A glutamine on one helix of a bacterial SprT-like family protein sits amid the surface covered by this nanobody, with nonpolar side chains and a histidine farther along the helix and charged residues nearby. Every structure and outcome here is computed, and no experiment backs any statement about binding.

Target sequence: MSREDAAARRLYAWEDRVVAPRDTSLVPFAQLQALVDHVWAAEGLRFPPRVRPLPRQARRTVARATRLAIEAPPELPSWVLLHELAHAMTSTAEGESAGHGPAFVGLYLGLLVRHARMPEAELVASLRTAGIDIDLAARPAFLG

Starting nanobody: EVQLVESGGGLVQAGGSLRLSCVASGITSNSPLMAWYRQPPGNERDWVATIFNDISLYADSVKGRFTVSRDNAKNTLYLQMNSLEPEDTATYYCWDSLNKIWGQGTLVTVSS

The predicted pose of the binder on its target:
């Protein structure tokens, strides 16, 4: 199993245990772009990704993101949207990605704390117990 | 059992104001995301405004005129509607994302 696959599996297990129980809110599609724009601007960023429908053939995927777009189902948990925003923040328009590495985790943690109001100390402690590395100094990939 | 009850609708002249309330009963207190939708006569239900924790979001058609807020102690979501236009005529519904429930709706009619 690759380091990327192992990192993703560990993070998904942590999310199921720690993140999902803390935020059971469901965001209908009509609201997603407004929430993306708000969060992106609140993080001091310009040119947010565009929300669009998840293709029918990809509907077994919860959601997915590039720097430029977030593809989402008719409704999406709010914490999943923040997860996809962290992907957009750690991706470039050319398709480079941090995957689920420490830079992704650092930015994602910040989004969960600031926008989902999750307790930072508990999130950090649980990430470390799960063996997940955090880059608390991570910055969006497209900033110089 | 969780229920949402909207109130505050009525007939108002264009340019006027109304304040809608949505009272939640049961176990819905502290839902992190609640929203207002509206259904104009003969049309589909459209998103109006959302409150998500400390974040307030608005559809483009209502930005600057409508304000969403809530009082967690009273389990009440509010929609302050100012500078009302005939196009705002609709049944307004409250929605709770946690329990995935709608209220019964309250009719707002804006006369020209």
């Amino acid at each position: 199993m690759s380091r990327e696959d192992a990192a993703a599996r560990r993070l998904y297990a942590w999310e199921d245990r720690v993140v999902a129980p803390r935020d059971t809110s469901l965001v209908p599609f009509a609201q997603l772009q407004a929430l993306v724009d708000h969060v992106w601007a609140a993080e001091g960023l310009r040119f947010p990704p565009r929300v669009r429908p998840l293709p029918r053939q990809a509907r077994r995927t919860v959601a997915r993101a590039t720097r430029l777009a977030i593809e989402a189902p008719p409704e999406l948990p709010s914490w999943v949207l923040l997860h996809e925003l962290a992907h957009a923040m750690t991706s470039t328009a050319e398709g480079e990605s941090a995957g689920h590495g420490p830079a992704f985790v650092g930015l994602y943690l910040g989004l969960l704390v600031r926008h989902a109001r999750m307790p930072e100390a508990e999130l950090v402690a649980s990430l470390r117990t799960a063996g997940i590395d955090i880059d608390l100094a991570a910055r969006p990939a497209f900033l110089g | 059992e969780v229920q949402l009850v909207e109130s505050g609708g009525g007939l108002v002249q264009a340019g006027g104001s109304l304040r809608l309330s949505c009272v939640a009963s049961g176990i819905t207190s502290n839902s992190p995301l609640m929203a207002w939708y509206r259904q104009p006569p003969g049309n589909e239900r459209d998103w109006v405004a959302t409150i998500f924790n400390d974040i307030s979001l608005y559809a483009d058609s209502v930005k600057g005129r409508f304000t969403v807020s809530r009082d967690n102690a009273k389990n009440t979501l509010y929609l302050q509607m100012n500078s009302l236009e005939p196009e705002d005529t609709a049944t307004y519904y409250c929605w709770d994302s946690l329990n995935k429930i709608w209220g019964q709706g309250t009719l707002v009619t804006v006369s020209s």

Numbering is sequential along each chain, without an antibody scheme. Each candidate makes substitutions in the parent sequence, the best nanobody so far, and replaces it only if predicted to be better.

Problem: Binder Ser97, in CDR3, grazes the target's Ser25 and Leu26. What does Ser97Tyr do?

Solution: Predicted affinity is much lower, and the candidate cannot be placed reliably on the target. There may be too little room here for a ring.

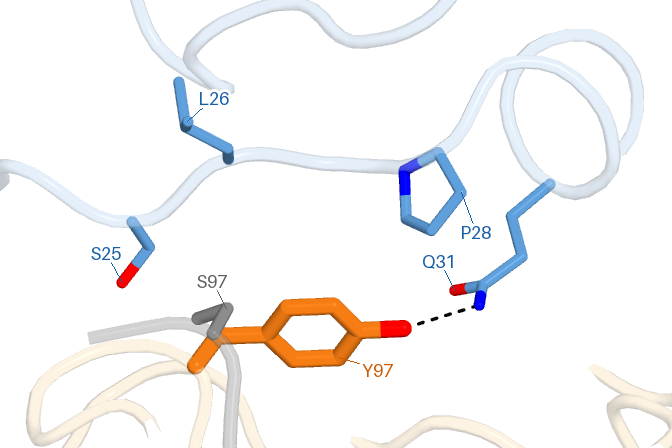
Ser97Tyr is shown near target Ser25, Leu26, Pro28 and Gln31, with the old side chain gray, the new one orange and the target's residues blue. The close-ups each come from a single predicted structure, whose polar contacts are dashed; the discussion ignores those that don't recur across predictions.

Problem: How does the smaller change Ser97Thr fare beside the same target residues?

Solution: The predicted effect is negative. Threonine hydrogen-bonds to the backbone of target Leu26, but binder Trp95 loses contact with target Pro28. The added methyl group may displace the loop.

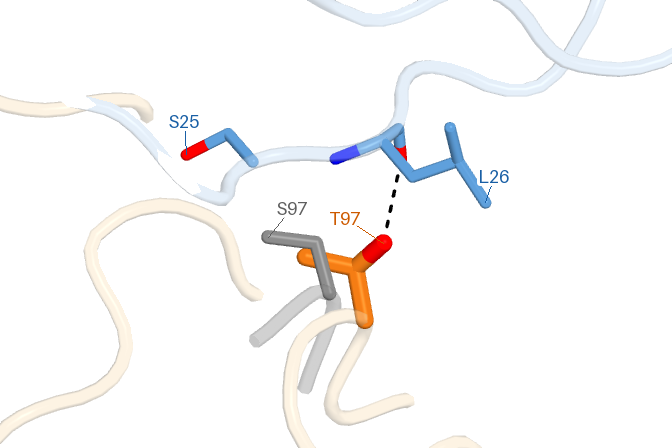
Ser97Thr is shown with target Ser25 and Leu26.

Problem: Binder Asn30, in CDR1, has no lasting target contact, and Leu98, in CDR3, brushes target Thr24. What follows from Asn30Met with Leu98Lys?

Solution: Predicted affinity is higher, and both substitutions enter the parent sequence. Neither new side chain gains a contact, though binder Ser97 now hydrogen-bonds to the backbone of target Leu26. The benefit may be indirect and cannot be assigned to either substitution.

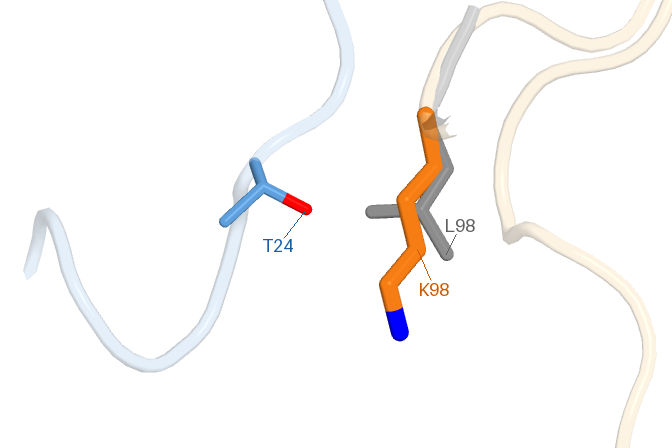
Leu98Lys is shown with target Thr24.

Problem: Binder Leu57, in CDR2, rests against target Ala34, Leu35 and His38, while Ser97 bonds to the target's backbone. What happens with Leu57His and Ser97Ala together?

Solution: The predicted effect is strongly negative, with no trustworthy placement. Histidine brings polarity to a largely nonpolar patch and alanine removes a hydroxyl, so either could be responsible.

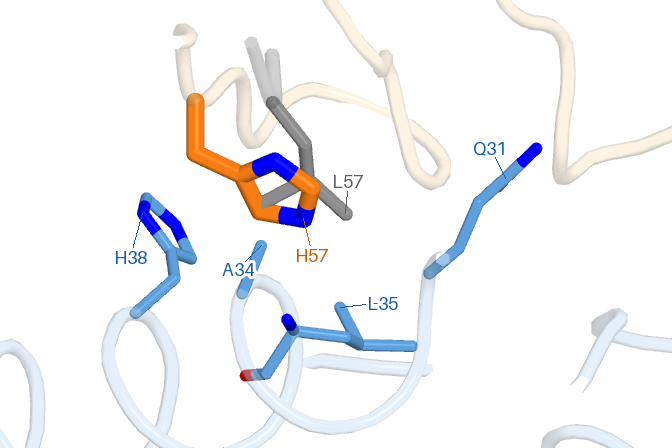
Leu57His is shown with target Gln31, Ala34, Leu35 and His38.

Problem: Binder Ala35, in CDR1, lies just within reach of target Gln31. What does Ala35Ser bring?

Solution: This candidate has higher predicted affinity and becomes the parent sequence. Serine hydrogen-bonds to Gln31, joining binder Tyr37 and Thr50, although binder Ser97 loses its backbone bond. A hydroxyl probably suits the glutamine's amide while adding little bulk.

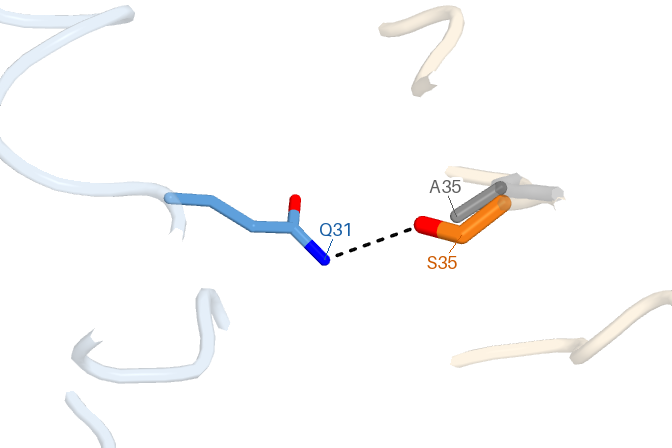
Ala35Ser is shown with target Gln31.

Problem: Binder Leu57 still covers target Ala34, Leu35 and His38. How does Leu57Phe compare?

Solution: The predicted effect is positive, and the substitution is kept. The ring lies against target Gln31, Ala34 and Leu35, leaving His38, while binder Ile55 gains contact with target His115. The two nonpolar side chains may fit the surface better in this arrangement.

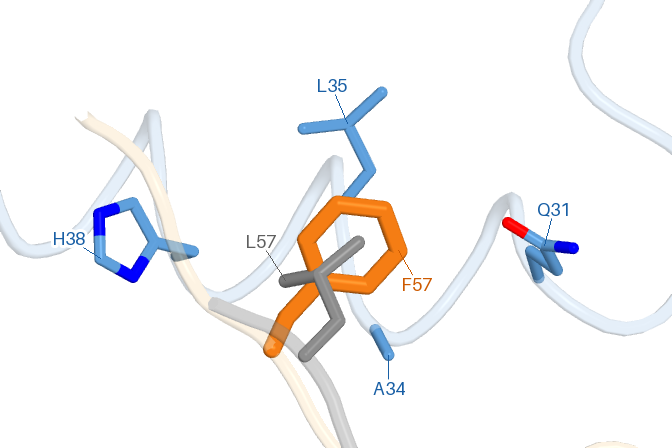
Leu57Phe is shown with target Gln31, Ala34, Leu35 and His38.

Problem: Binder Ser97 again only skims target Ser25 and Leu26. What comes of Ser97Val?

Solution: Predicted affinity is far lower, and the binding position is uncertain. Valine has threonine's branched shape without its hydroxyl, which suggests that this position needs both smallness and polarity.

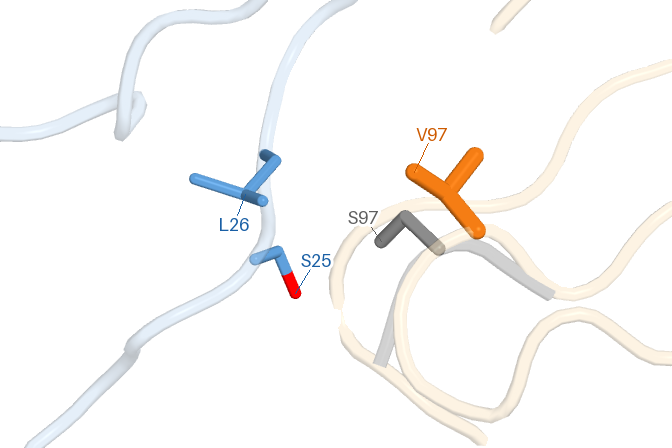
Ser97Val is shown with target Ser25 and Leu26.

Problem: Binder Lys100, in CDR3, forms a salt bridge with target Glu75. What does Lys100Arg change?

Solution: Predicted affinity is about the same, so lysine stays. Arginine keeps the bridge, and binder Ser97 regains its bond to the backbone of target Leu26. Either positive side chain seems adequate.

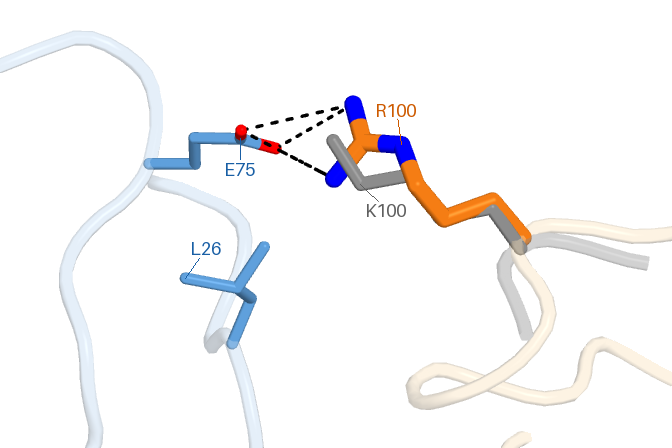
Lys100Arg is shown with target Leu26 and Glu75.

Problem: Binder Asp54, in CDR2, lies against target Arg117 and forms a salt bridge with it. What is the effect of Asp54Gln?

Solution: The predicted effect is neutral. Glutamine still touches Arg117 and hydrogen-bonds to the backbone of target Arg114, which may offset the lost charge pairing.

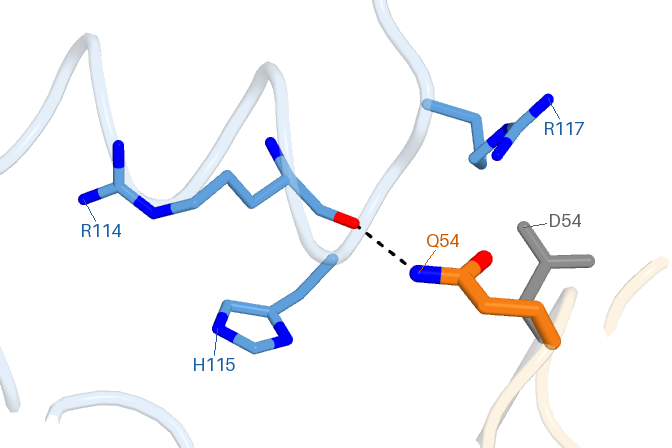
Asp54Gln is shown with target Arg114, His115 and Arg117.

Problem: Binder Ile55, in CDR2, nestles against target Leu35, His38 and His115. How does its isomer fare in Ile55Leu?

Solution: Predicted affinity is lower. Leucine keeps the histidines but loses Leu35, and binder Phe57 loses contact with target Gln31. Moving the side chain's branch point may loosen the local fit.

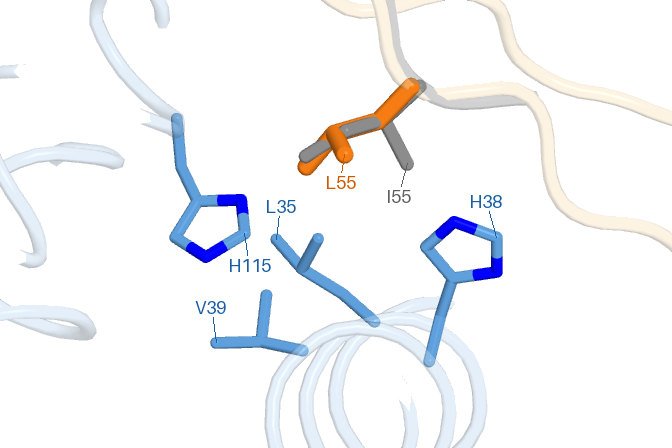
Ile55Leu is shown with target Leu35, His38, Val39 and His115.

Problem: Binder Phe57 spans target Gln31, Ala34 and Leu35. What happens with Phe57Val?

Solution: Little changes in predicted affinity, and phenylalanine stays. Valine touches target Ala34, Leu35 and His38. Binder Thr50 settles against target Gln31, binder Ser97 and Lys100 meet target Leu26, and binder Ile55 loses target Leu35. A ring appears unnecessary, though the contacts do not clearly explain why valine matches phenylalanine when leucine does not.

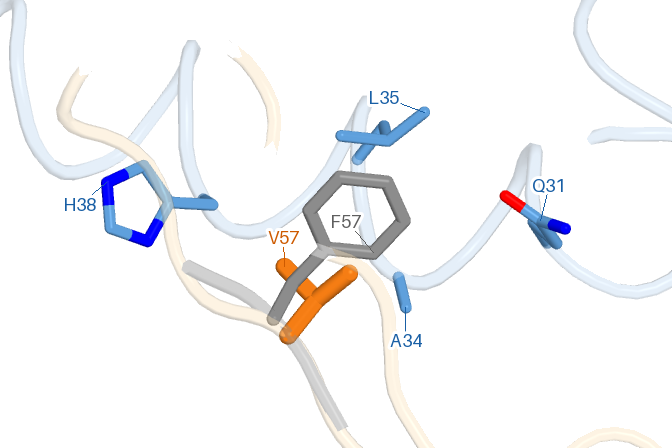
Phe57Val is shown with target Gln31, Ala34, Leu35 and His38.

Problem: Binder Asn53, in CDR2, hydrogen-bonds to the backbone of target His115 and leans on target Arg117. What does Asn53Val do?

Solution: The candidate is level with the parent sequence in predicted affinity. Valine keeps the Arg117 contact and loses the hydrogen bond, which apparently contributes little.

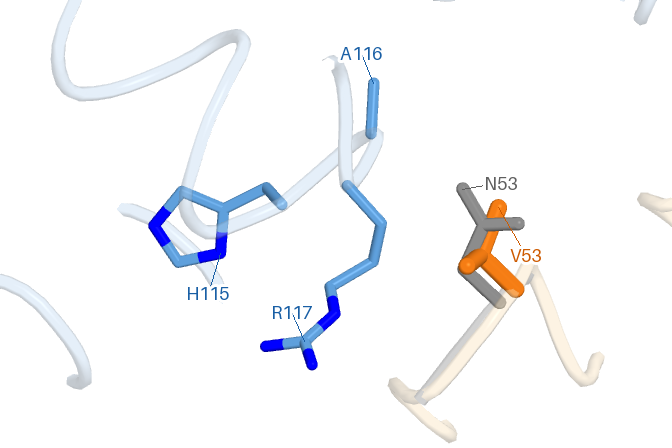
Asn53Val is shown with target His115, Ala116 and Arg117.

Problem: Binder Phe52, in CDR2, sits against target Asp23 and Ser78. What follows from Phe52Tyr?

Solution: Predicted affinity is higher, and tyrosine joins the parent sequence. It keeps those contacts, reaches target Ala116, and hydrogen-bonds to Asp23 and Ser78. The hydroxyl likely satisfies polar groups that phenylalanine could only cover.

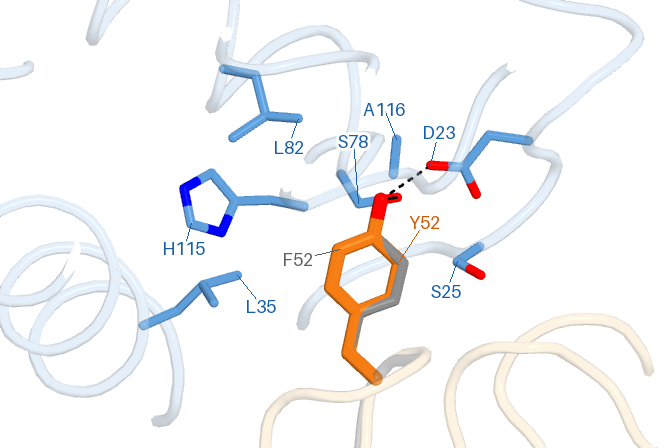
Phe52Tyr is shown with target Asp23, Ser25, Leu35, Ser78, Leu82, His115 and Ala116.

Problem: Binder Thr50, in CDR2, hydrogen-bonds to target Gln31, and binder Lys98 brushes target Thr24. How do Thr50Arg and Lys98Arg fare together?

Solution: The predicted effect is strongly negative, and the nanobody binds in a different modelled position. Arg50 forms salt bridges with target Glu15 and Asp16 and bonds to the backbone of target Tyr12, while Arg98 has no lasting contact. Arginine may be too long to fit beside Gln31, but neither substitution is tested alone.

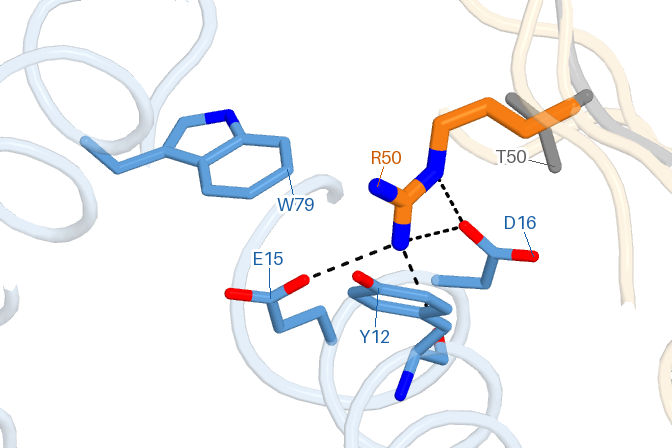
Thr50Arg is shown with target Tyr12, Glu15, Asp16 and Trp79, with the old binder laid onto the new pose.

Problem: Binder Phe57 lies over target Gln31, Ala34 and Leu35. What does a different ring do in Phe57His?

Solution: Much lower predicted affinity results, with no dependable placement. Since leucine, valine and phenylalanine are all accommodated, histidine's polarity is the likely cause. It could also account for the earlier result with Leu57His and Ser97Ala.

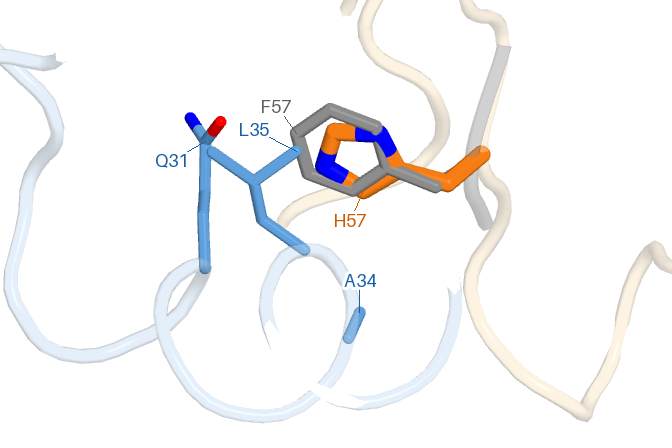
Phe57His is shown with target Gln31, Ala34 and Leu35.

Problem: Binder Ser56, in CDR2, makes only glancing contact with target His38. What does Ser56Lys do?

Solution: The predicted effect is negligible. Lysine is just as marginal a contact, probably because this position faces mostly solvent.

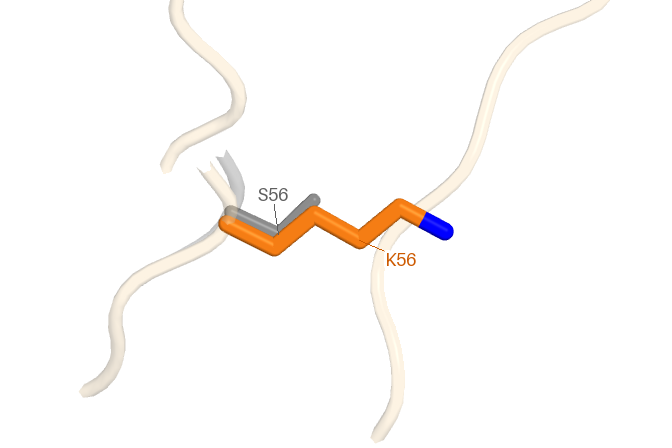
Ser56Lys is shown, with no target residue close enough to be drawn.

Problem: Binder Leu33, in CDR1, now touches target Ser25. What comes of Leu33Phe?

Solution: Predicted affinity is essentially unchanged, so leucine stays. The ring keeps Ser25 and extends to target Val27, Pro28 and Gln31. The contacts do not explain why this wider coverage brings no gain.

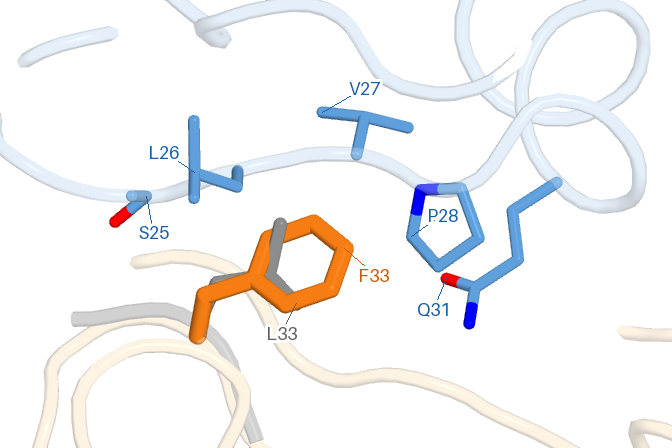
Leu33Phe is shown with target Ser25, Leu26, Val27, Pro28 and Gln31.

Problem: Binder Ile55 meets target Leu35, His38 and His115. How does Ile55Phe compare?

Solution: The predicted effect is neutral, and isoleucine stays. Phenylalanine touches the same residues, including the one leucine misses, so reach and shape may matter more here than size.

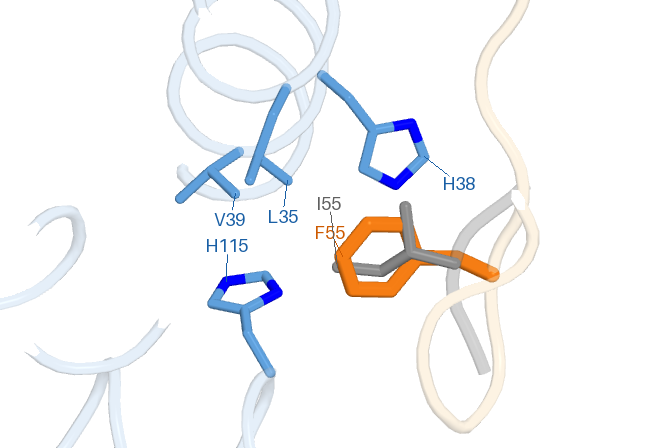
Ile55Phe is shown with target Leu35, His38, Val39 and His115.

The best design carries Asn30Met, Ala35Ser, Phe52Tyr, Leu57Phe and Leu98Lys. Its predicted affinity is much higher than that of the starting nanobody, and its interface is modelled with confidence.

Final nanobody: EVQLVESGGGLVQAGGSLRLSCVASGITSMSPLMSWYRQPPGNERDWVATIYNDISFYADSVKGRFTVSRDNAKNTLYLQMNSLEPEDTATYYCWDSKNKIWGQGTLVTVSS

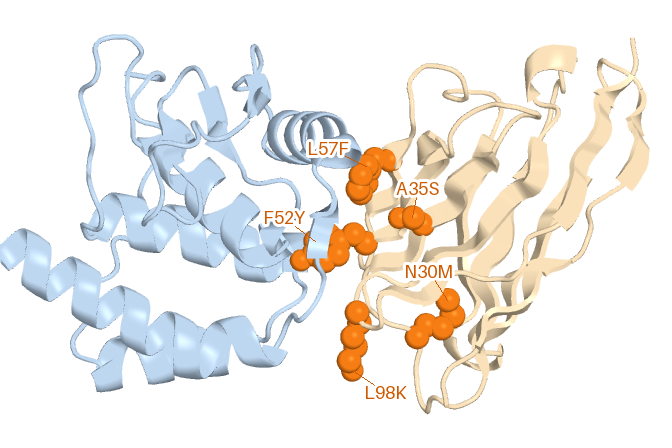
The whole final complex is shown with the target pale blue, the binder pale orange and the side chains that differ from the start as orange spheres.

The predictions favor a binder that surrounds target Gln31 with hydroxyl groups, from Ser35, Tyr37 and Thr50, and meets target Asp23 and Ser78 with tyrosine at binder position 52. Over target Ala34, Leu35, His38 and His115 they favor nonpolar side chains: phenylalanine or valine at binder position 57, and isoleucine or phenylalanine at 55. Binder Trp47 covers target Gln31 and Ala34, and binder Trp95 covers target Pro28, though neither is varied.

The edges look more tolerant. Lysine or arginine at binder position 100 pairs with target Glu75, and positions 33, 53, 54 and 56 each accept the alternative tried. Serine remains the preferred residue at binder position 97. The predictions argue against larger side chains there, histidine at 57, leucine at 55, and arginines introduced together at 50 and 98.